# Fitting a helical minibinder to a bacterial STAS domain

A protein surface made of loops and an adjoining stretch of helix, with nonpolar side chains scattered among hydroxyls and charges, poses a mixed chemical problem. A partner must cover the greasy groups while compensating the polar ones for any water they lose. Here the surface belonged to a bacterial STAS domain protein, and the partner was a 71-residue helical minibinder.

Target sequence: MLSPKVELRTEQGILYAEFWDCLRLDPAPVKDLLSKYKTAAAEGSRPDLIIDFSGVTFAGSAALSGFVNLQRTCRQNGGRILLCNLEPTVSEAFRLSRLDSMFSFVADPPAAFQALDA

Starting binder sequence: MSVKEKALEILIKHAKKLIKGEEGVEEEFFDELEKFFKENAKTEEDMKIMKEIGKAFGEIALAVEKIRKNQ

Structure prediction before any mutation:
């Protein structure tokens, strides 16, 4: 039943990531996302990234540190990362780790697409 | 024991461990919760219950951390 995975696809011309079966977000799906993002960027995809946290109820510090690498890689490619659908406890975990200033948080996917389509 | 009752029992057991300051409680909680639901969930309502229990544990863990940091 639970098999933690990350899916990366193009939605409305923008890279869109979704976590599957990640009740607890572990480091492995985040590392996999970084690998997939690098491949997509190397193939010419627009460098912006939307990450949908639907279904994630907990994120430990090891998983959060993986997002730092992702953010740096995205910034190197000239892109922005937007995080959406975060449960309050997950967003607070970013704040307690002092990582919140490194990322943009929006309520939901429509808000994320609008922010990138200015 | 119903799926809901067992899920609440798992939550309470691990919340007590967090309060005592035991290490590795988050890993134990999610391992036990996910195993239980993998073996026993039959309906979409069961999966909703699992998500709600995971959220509740996260809130408790965060509260315990904040209280301990203010001491």
């Amino acid at each position: 039943m639970l098999s933690p995975k990350v899916e990366l696809r193009t939605e409305q011309g923008i890279l869109y990531a979704e976590f599957w079966d990640c009740l607890r977000l572990d480091p492995a799906p985040v590392k996999d996302l970084l690998s997939k993002y690098k491949t997509a960027a190397a193939e010419g995809s627009r460098p912006d990234l939307i990450i949908d946290f639907s279904g994630v109820t907990f994120a430990g510090s090891a998983a959060l540190s993986g997002f730092v690498n992702l953010q740096r890689t995205c910034r190197q490619n000239g892109g922005r990362i937007l995080l959406c659908n975060l449960e309050p406890t997950v967003s607070e975990a970013f704040r307690l780790s002092r990582l919140d200033s490194m990322f943009s948080f929006v309520a939901d996917p429509p808000a994320a697409f609008q922010a990138l389509d200015a | 024991m119903s799926v809901k009752e067992k899920a609440l029992e798992i939550l309470i057991k691990h919340a007590k461990k967090l309060i005592k300051g035991e290490e590795g409680v988050e890993e134990e909680f999610f391992d036990e919760l996910e195993k239980f639901f993998k073996e026993n969930a039959k309906t979409e309502e069961d999966m909703k219950i699992m998500k709600e229990i995971g959220k509740a544990f996260g809130e408790i863990a965060l509260a315990v951390e904040k209280i301990r940091k203010n001491q």

All structures and binding outcomes were computed, and none was checked by experiment. Mutations always refer to the binder, and target residues are identified as such.

## Trial 1: E26D and E65D

The predicted binding call for E26D with E65D was no change. Each mutation shortened an acidic side chain, in helix 2 and helix 3 respectively, while preserving its charge. Neither the starting design nor this variant could be placed reliably on the target, and the starting design was kept.

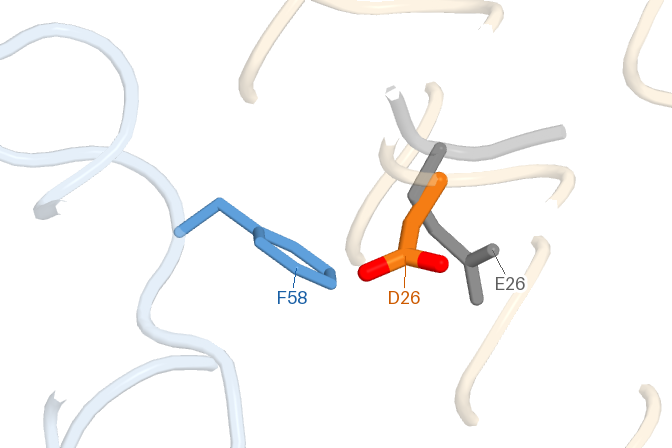
E26D near target F58, with the old side chain in gray, the new one in orange and the target in blue. In every panel, a dashed line is a polar contact in that particular model; the text counts only contacts that most of the models share.

## Trial 2: A41G and K55N

The variant carrying A41G and K55N was predicted to perform worse than the starting design. It put a flexible glycine in a loop and removed a positive charge from helix 3. With no dependable binding geometry, contacts could not explain the decline, and both mutations were dropped.

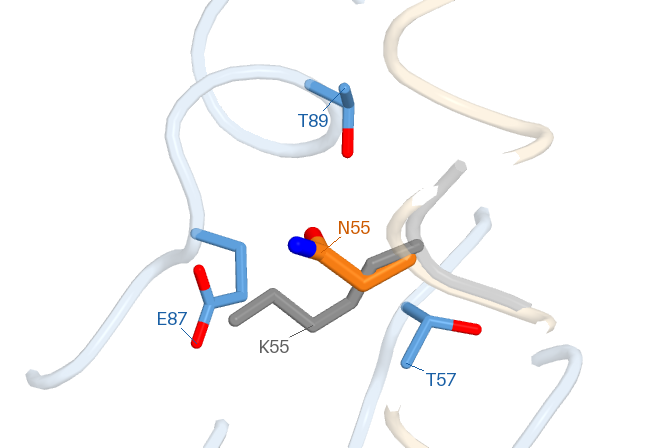
K55N with target T57, E87 and T89.

## Trial 3: F30D and A41F

Introducing F30D and A41F lowered the binder's predicted affinity. Helix 2 exchanged an aromatic ring for a carboxylate, while the loop gained a bulky nonpolar group. The binding mode remained uncertain, leaving the cause unresolved, and the pair was discarded.

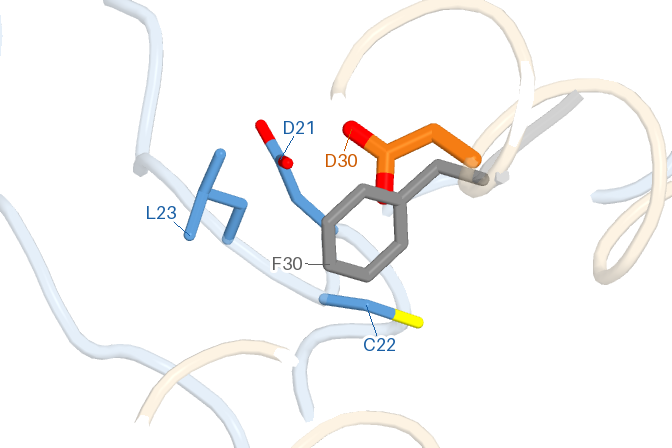
F30D with target D21, C22 and L23, the old binder laid onto the new pose.

## Trial 4: K66R

With K66R, the starting design was roughly matched as a predicted binder. Replacing an ammonium group with a guanidinium preserved the positive charge late in helix 3. The binder still lacked a well-defined position on the target, and lysine stayed.

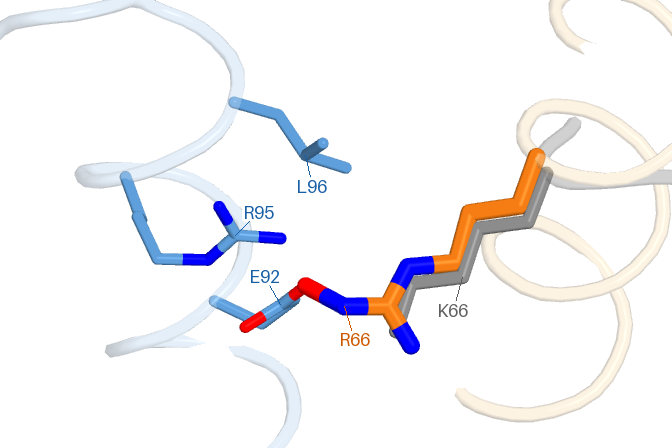
K66R with target E92, R95 and L96.

## Trial 5: K55A

Grafting K55A onto the starting design loosened its modelled grip. This second removal of the helix 3 lysine, now made alone, suggested that its charge or length was useful, although no trustworthy complex showed how. K55 was retained.

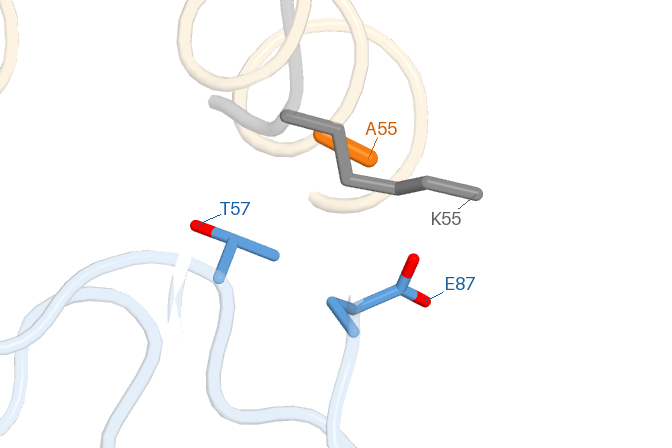
K55A with target T57 and E87.

## Trial 6: M50R and K51Y

The computed verdict on M50R with K51Y was a large gain. The binder now took up a well-defined position, with these helix 3 neighbours against the target's loops. R50 lay against target L2 and L23, while Y51 rested on target G55, T57 and E87 and formed a hydrogen bond to that glutamate.

Arginine has a hydrocarbon stem that can lie along leucines, and tyrosine combines a broad ring with a hydroxyl donor. Both plausibly suited this mixed surface, though their contributions were not separated. The variant became the best design so far.

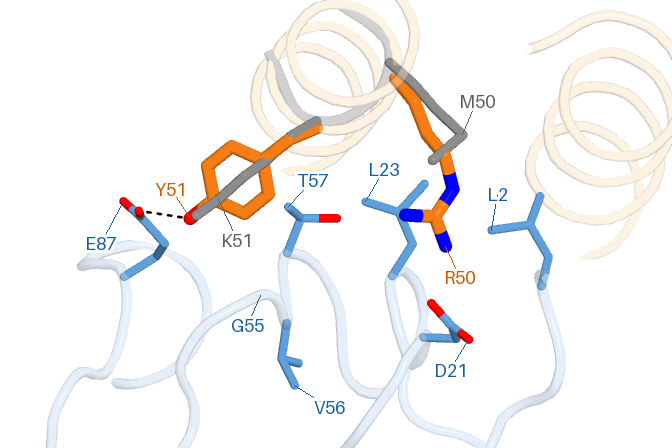
M50R and K51Y with target L2, L23, G55, T57 and E87.

## Trial 7: F30M and L62Y

In the prediction, the F30M and L62Y variant performed far worse than the best design so far. F30 in helix 2 had nestled against target L23, R24 and F58, and L62 in helix 3 against target T89 and E92. With a flexible thioether at the first site and a larger ring at the second, the binder's placement became uncertain. Either change could have been responsible, and neither was kept.

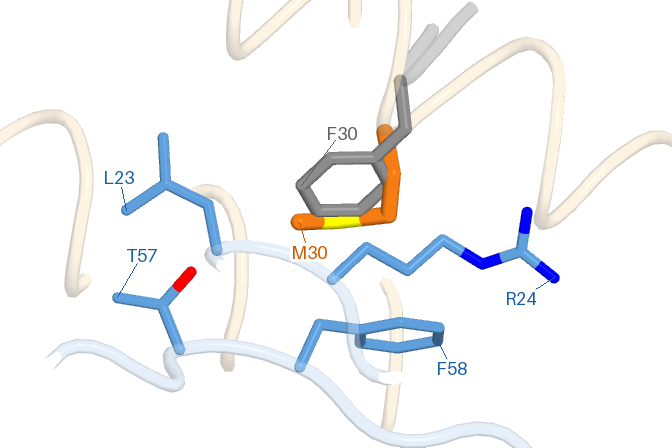
F30M with target L23, R24, T57 and F58.

## Trial 8: F30L

Introducing F30L alone sharply lowered predicted affinity. Leucine preserved the nonpolar character of the position, yet the complex was no longer modelled with confidence. Hydrophobicity alone therefore seemed insufficient: spanning target L23, R24 and F58 probably required the reach and flat face of the phenyl ring. F30 stayed.

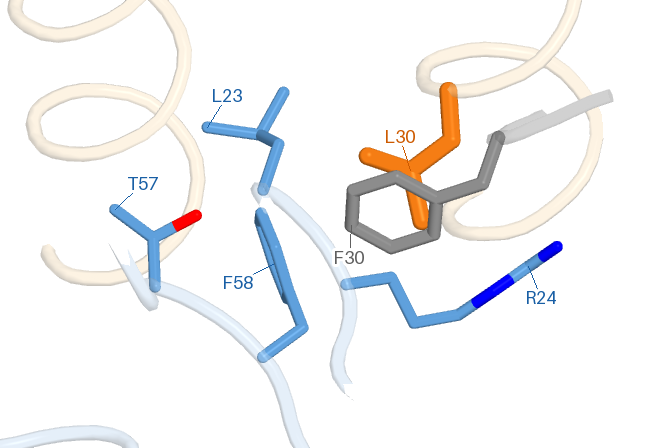
F30L with target L23, R24, T57 and F58.

## Trial 9: L62K

L62K left the best design so far as much the better predicted binder. Leucine had covered T89 and E92 on the target helix, whereas the lysine variant found no reliable seat and was rejected. A nearby glutamate might seem to invite a positive charge, but compact nonpolar packing apparently mattered more here.

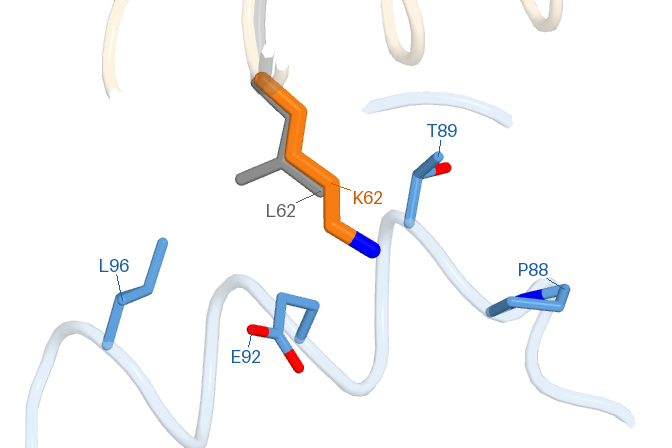
L62K with target P88, T89, E92 and L96, the variant laid onto the earlier design's pose.

## Trial 10: F37H and K66E

Grafting F37H and K66E onto the best design so far greatly loosened its predicted grip. F37 in helix 2 had only grazed target L2. K66 had formed a salt bridge with target E92, although it also lay near the like charge of target R95.

The variant had no convincing binding mode and was dropped. Repulsion between the new glutamate and target E92 was a plausible cause, but the more polar ring at position 37 could also have contributed.

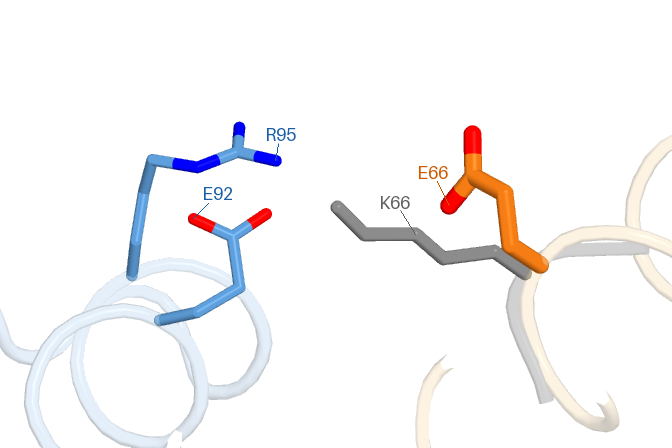
K66E with target E92 and R95, the variant laid onto the earlier design's pose.

## Trial 11: R50Y and L62S

The predicted result of R50Y with L62S was a large loss. A rigid ring replaced the arginine beside target L2 and L23, and a small hydroxyl side chain replaced the leucine over target T89 and E92. Disturbing two patches along helix 3 may explain why the binder could no longer be positioned reliably. Neither mutation went forward.

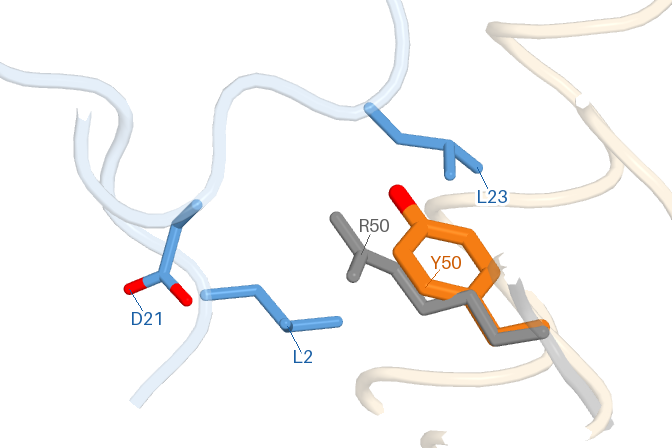
R50Y with target L2, D21 and L23, the variant laid onto the earlier design's pose.

## Trial 12: E26I and E59K

The E26I and E59K variant was computed to perform on par with the best design so far. Isoleucine at position 26 leaned on target F58, as glutamate had, while lysine at 59 made only glancing contact with target T89, where glutamate had packed. Elsewhere, binder M47 lost contact with target L2, and binder K55 lost its salt bridge to target E87. The contacts did not explain why these losses cost so little. The pair was not adopted.

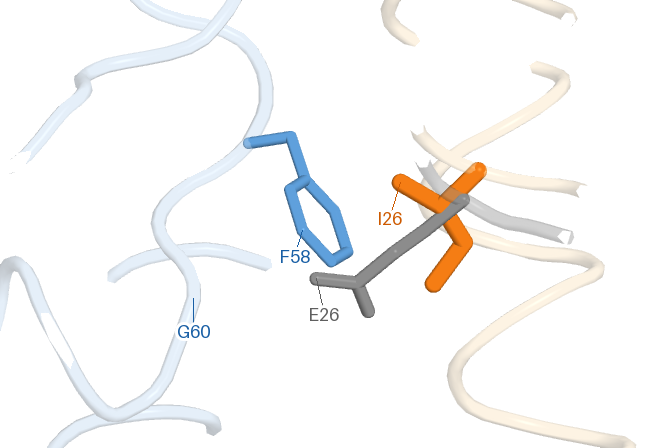
E26I with target F58 and G60.

## Trial 13: E27N and K69R

Introducing E27N and K69R raised the predicted affinity. In helix 2, E27 had scarcely reached target R24, whereas N27 formed hydrogen bonds with it, including through the backbone. Near the end of helix 3, K69 had lacked a steady partner, and R69 now approached the like charge of target R95.

The new hydrogen bonding offered the more natural explanation, but neither mutation was tested alone. Both were carried into the new best design so far.

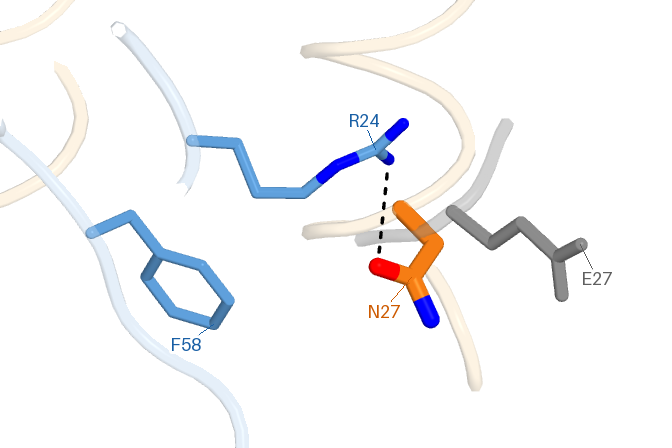
E27N with target R24 and F58.

## Trial 14: N27Y

When N27Y was tried, the best design so far remained the better predicted binder. Tyrosine kept the backbone hydrogen bond with target R24 but lost the additional bonding that asparagine had supplied. Binder Y51 also ceased to pack against target E87. The small amide probably fitted the local geometry better than the bulky phenol, and N27 was retained.

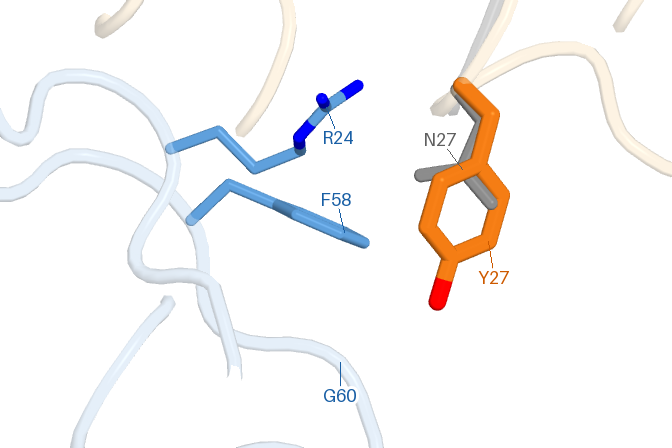
N27Y with target R24, F58 and G60.

## Trial 15: Y51K and L62I

Adding Y51K and L62I greatly weakened the modelled grip. K51 formed a salt bridge with target E87 but gave up tyrosine's coverage of target G55 and T57. I62 still met target E92 but no longer target T89, while binder K55 gained contact with target T57.

The new interactions apparently could not repay the lost packing, although the cost could not be divided between the mutations. Both were rejected.

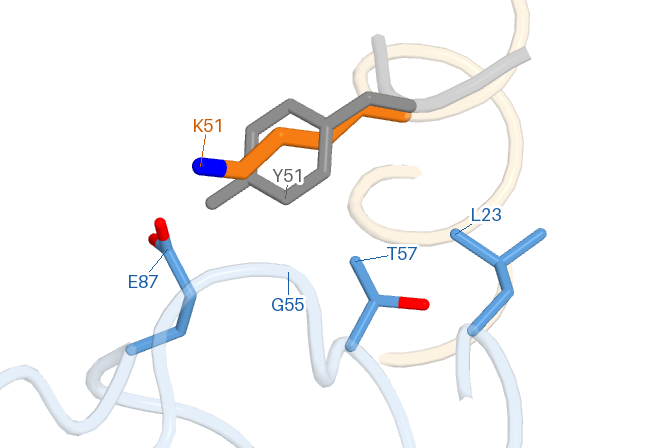
Y51K with target L23, G55, T57 and E87.

## Trial 16: E26I and G58L

The computed binding call for E26I with G58L was a large loss. Position 26 stayed against target F58. In helix 3, binder G58 had only brushed target T89, and leucine reached both target T89 and target F58, but binder L62 lost its hold on that threonine.

The larger side chain may have wedged the helix away, so that a local gain in contact spoiled the wider fit. An effect of E26I could not be excluded, and both were dropped.

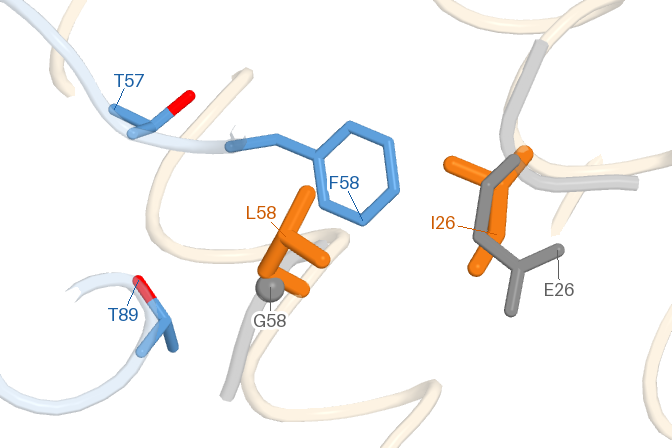
G58L and E26I with target T57, F58 and T89.

## Trial 17: R50Y and G58Q

The variant with R50Y and G58Q was predicted to perform far worse than the best design so far. In that design, R50 lay along target L2 and L23 and also donated a hydrogen bond to the backbone of target D21. The variant had no dependable placement and was discarded. Losing the arginine, crowding position 58 with glutamine, or both could have accounted for this.

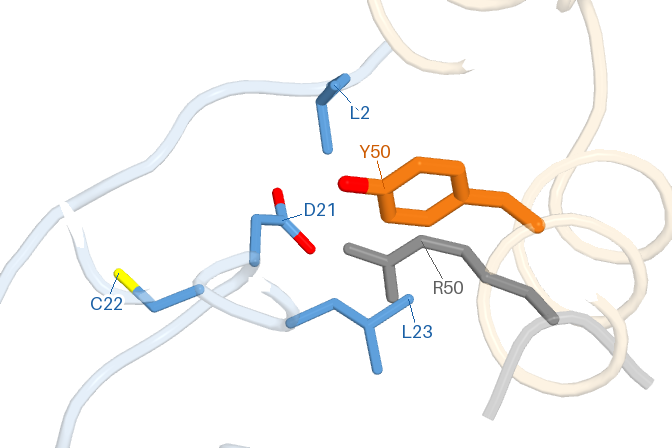
R50Y with target L2, D21, C22 and L23.

## Trial 18: R50K and Y51M

Introducing R50K and Y51M steeply lowered the expected affinity, and the binding mode again became uncertain. Lysine kept the charge but lacked the guanidinium suited to the backbone of target D21. Methionine offered nonpolar bulk but neither a ring nor a hydroxyl for target E87. Preserving only general character at these two positions seemed inadequate, and R50 and Y51 stayed.

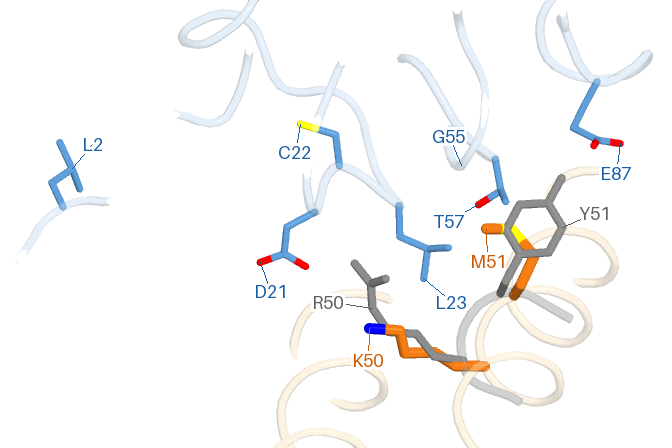
R50K and Y51M with target L2, D21, L23, G55, T57 and E87.

## Trial 19: G58A

With G58A, the best design so far was outperformed as a predicted binder. Alanine's methyl group settled against target T89, which glycine had hardly touched, and binder L62 kept its own contact there. A methyl probably filled a small gap without the crowding suspected for leucine and glutamine. Alanine's stronger helical preference may also have helped. The mutation was kept.

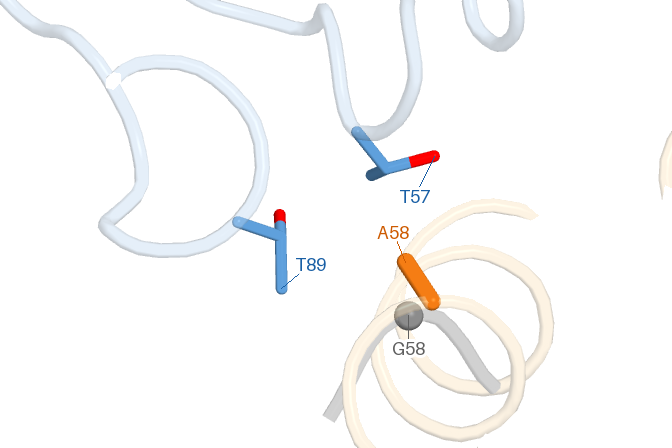
G58A with target T57 and T89.

## The resulting design

The best design overall carried E27N, M50R, K51Y, G58A and K69R. It had a confidently modelled interface and was predicted to bind far better than the starting design.

Final binder sequence: MSVKEKALEILIKHAKKLIKGEEGVENEFFDELEKFFKENAKTEEDMKIRYEIGKAFAEIALAVEKIRRNQ

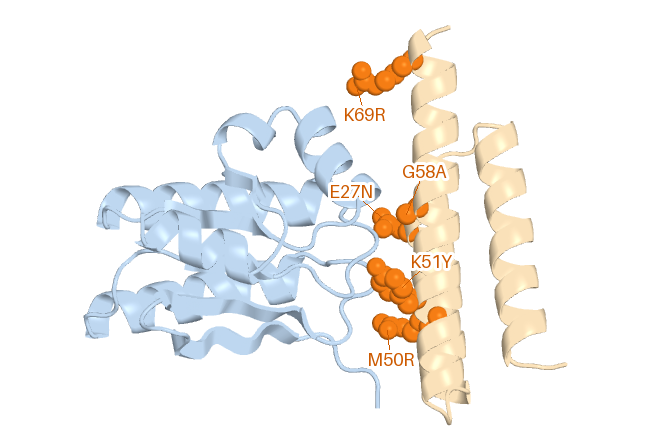
The whole final complex, with the target in pale blue, the binder in pale orange and the side chains that differ from the start as orange spheres.

## What this target wants from a binder

On helix 2, the predictions favored phenylalanine at position 30, against target L23, R24 and F58, and a small hydrogen-bonding amide at 27, beside target R24. In support, binder D31 formed a salt bridge with that arginine, while binder E26 and E34 rested on target F58 and L23, respectively.

On helix 3, they favored side chains that combined packing with hydrogen bonding: arginine at 50 for target L2, L23 and the D21 backbone, and tyrosine at 51 for target G55, T57 and E87. Binder M47 added contact with target L2, and binder K55 paired with target E87. The target helix bearing T89 and E92 was best met by alanine at 58, leucine at 62 and lysine at 66.

Single mutations argued against leucine at 30, tyrosine at 27, alanine at 55 and lysine at 62. Paired mutations warned, less specifically, against replacing R50 or Y51, placing bulk at 58, reshaping L62 or reversing the charge at 66. Overall, the predictions favored close steric fit with well-placed hydrogen bonds, and an added salt bridge or a larger nonpolar group did not guarantee a gain.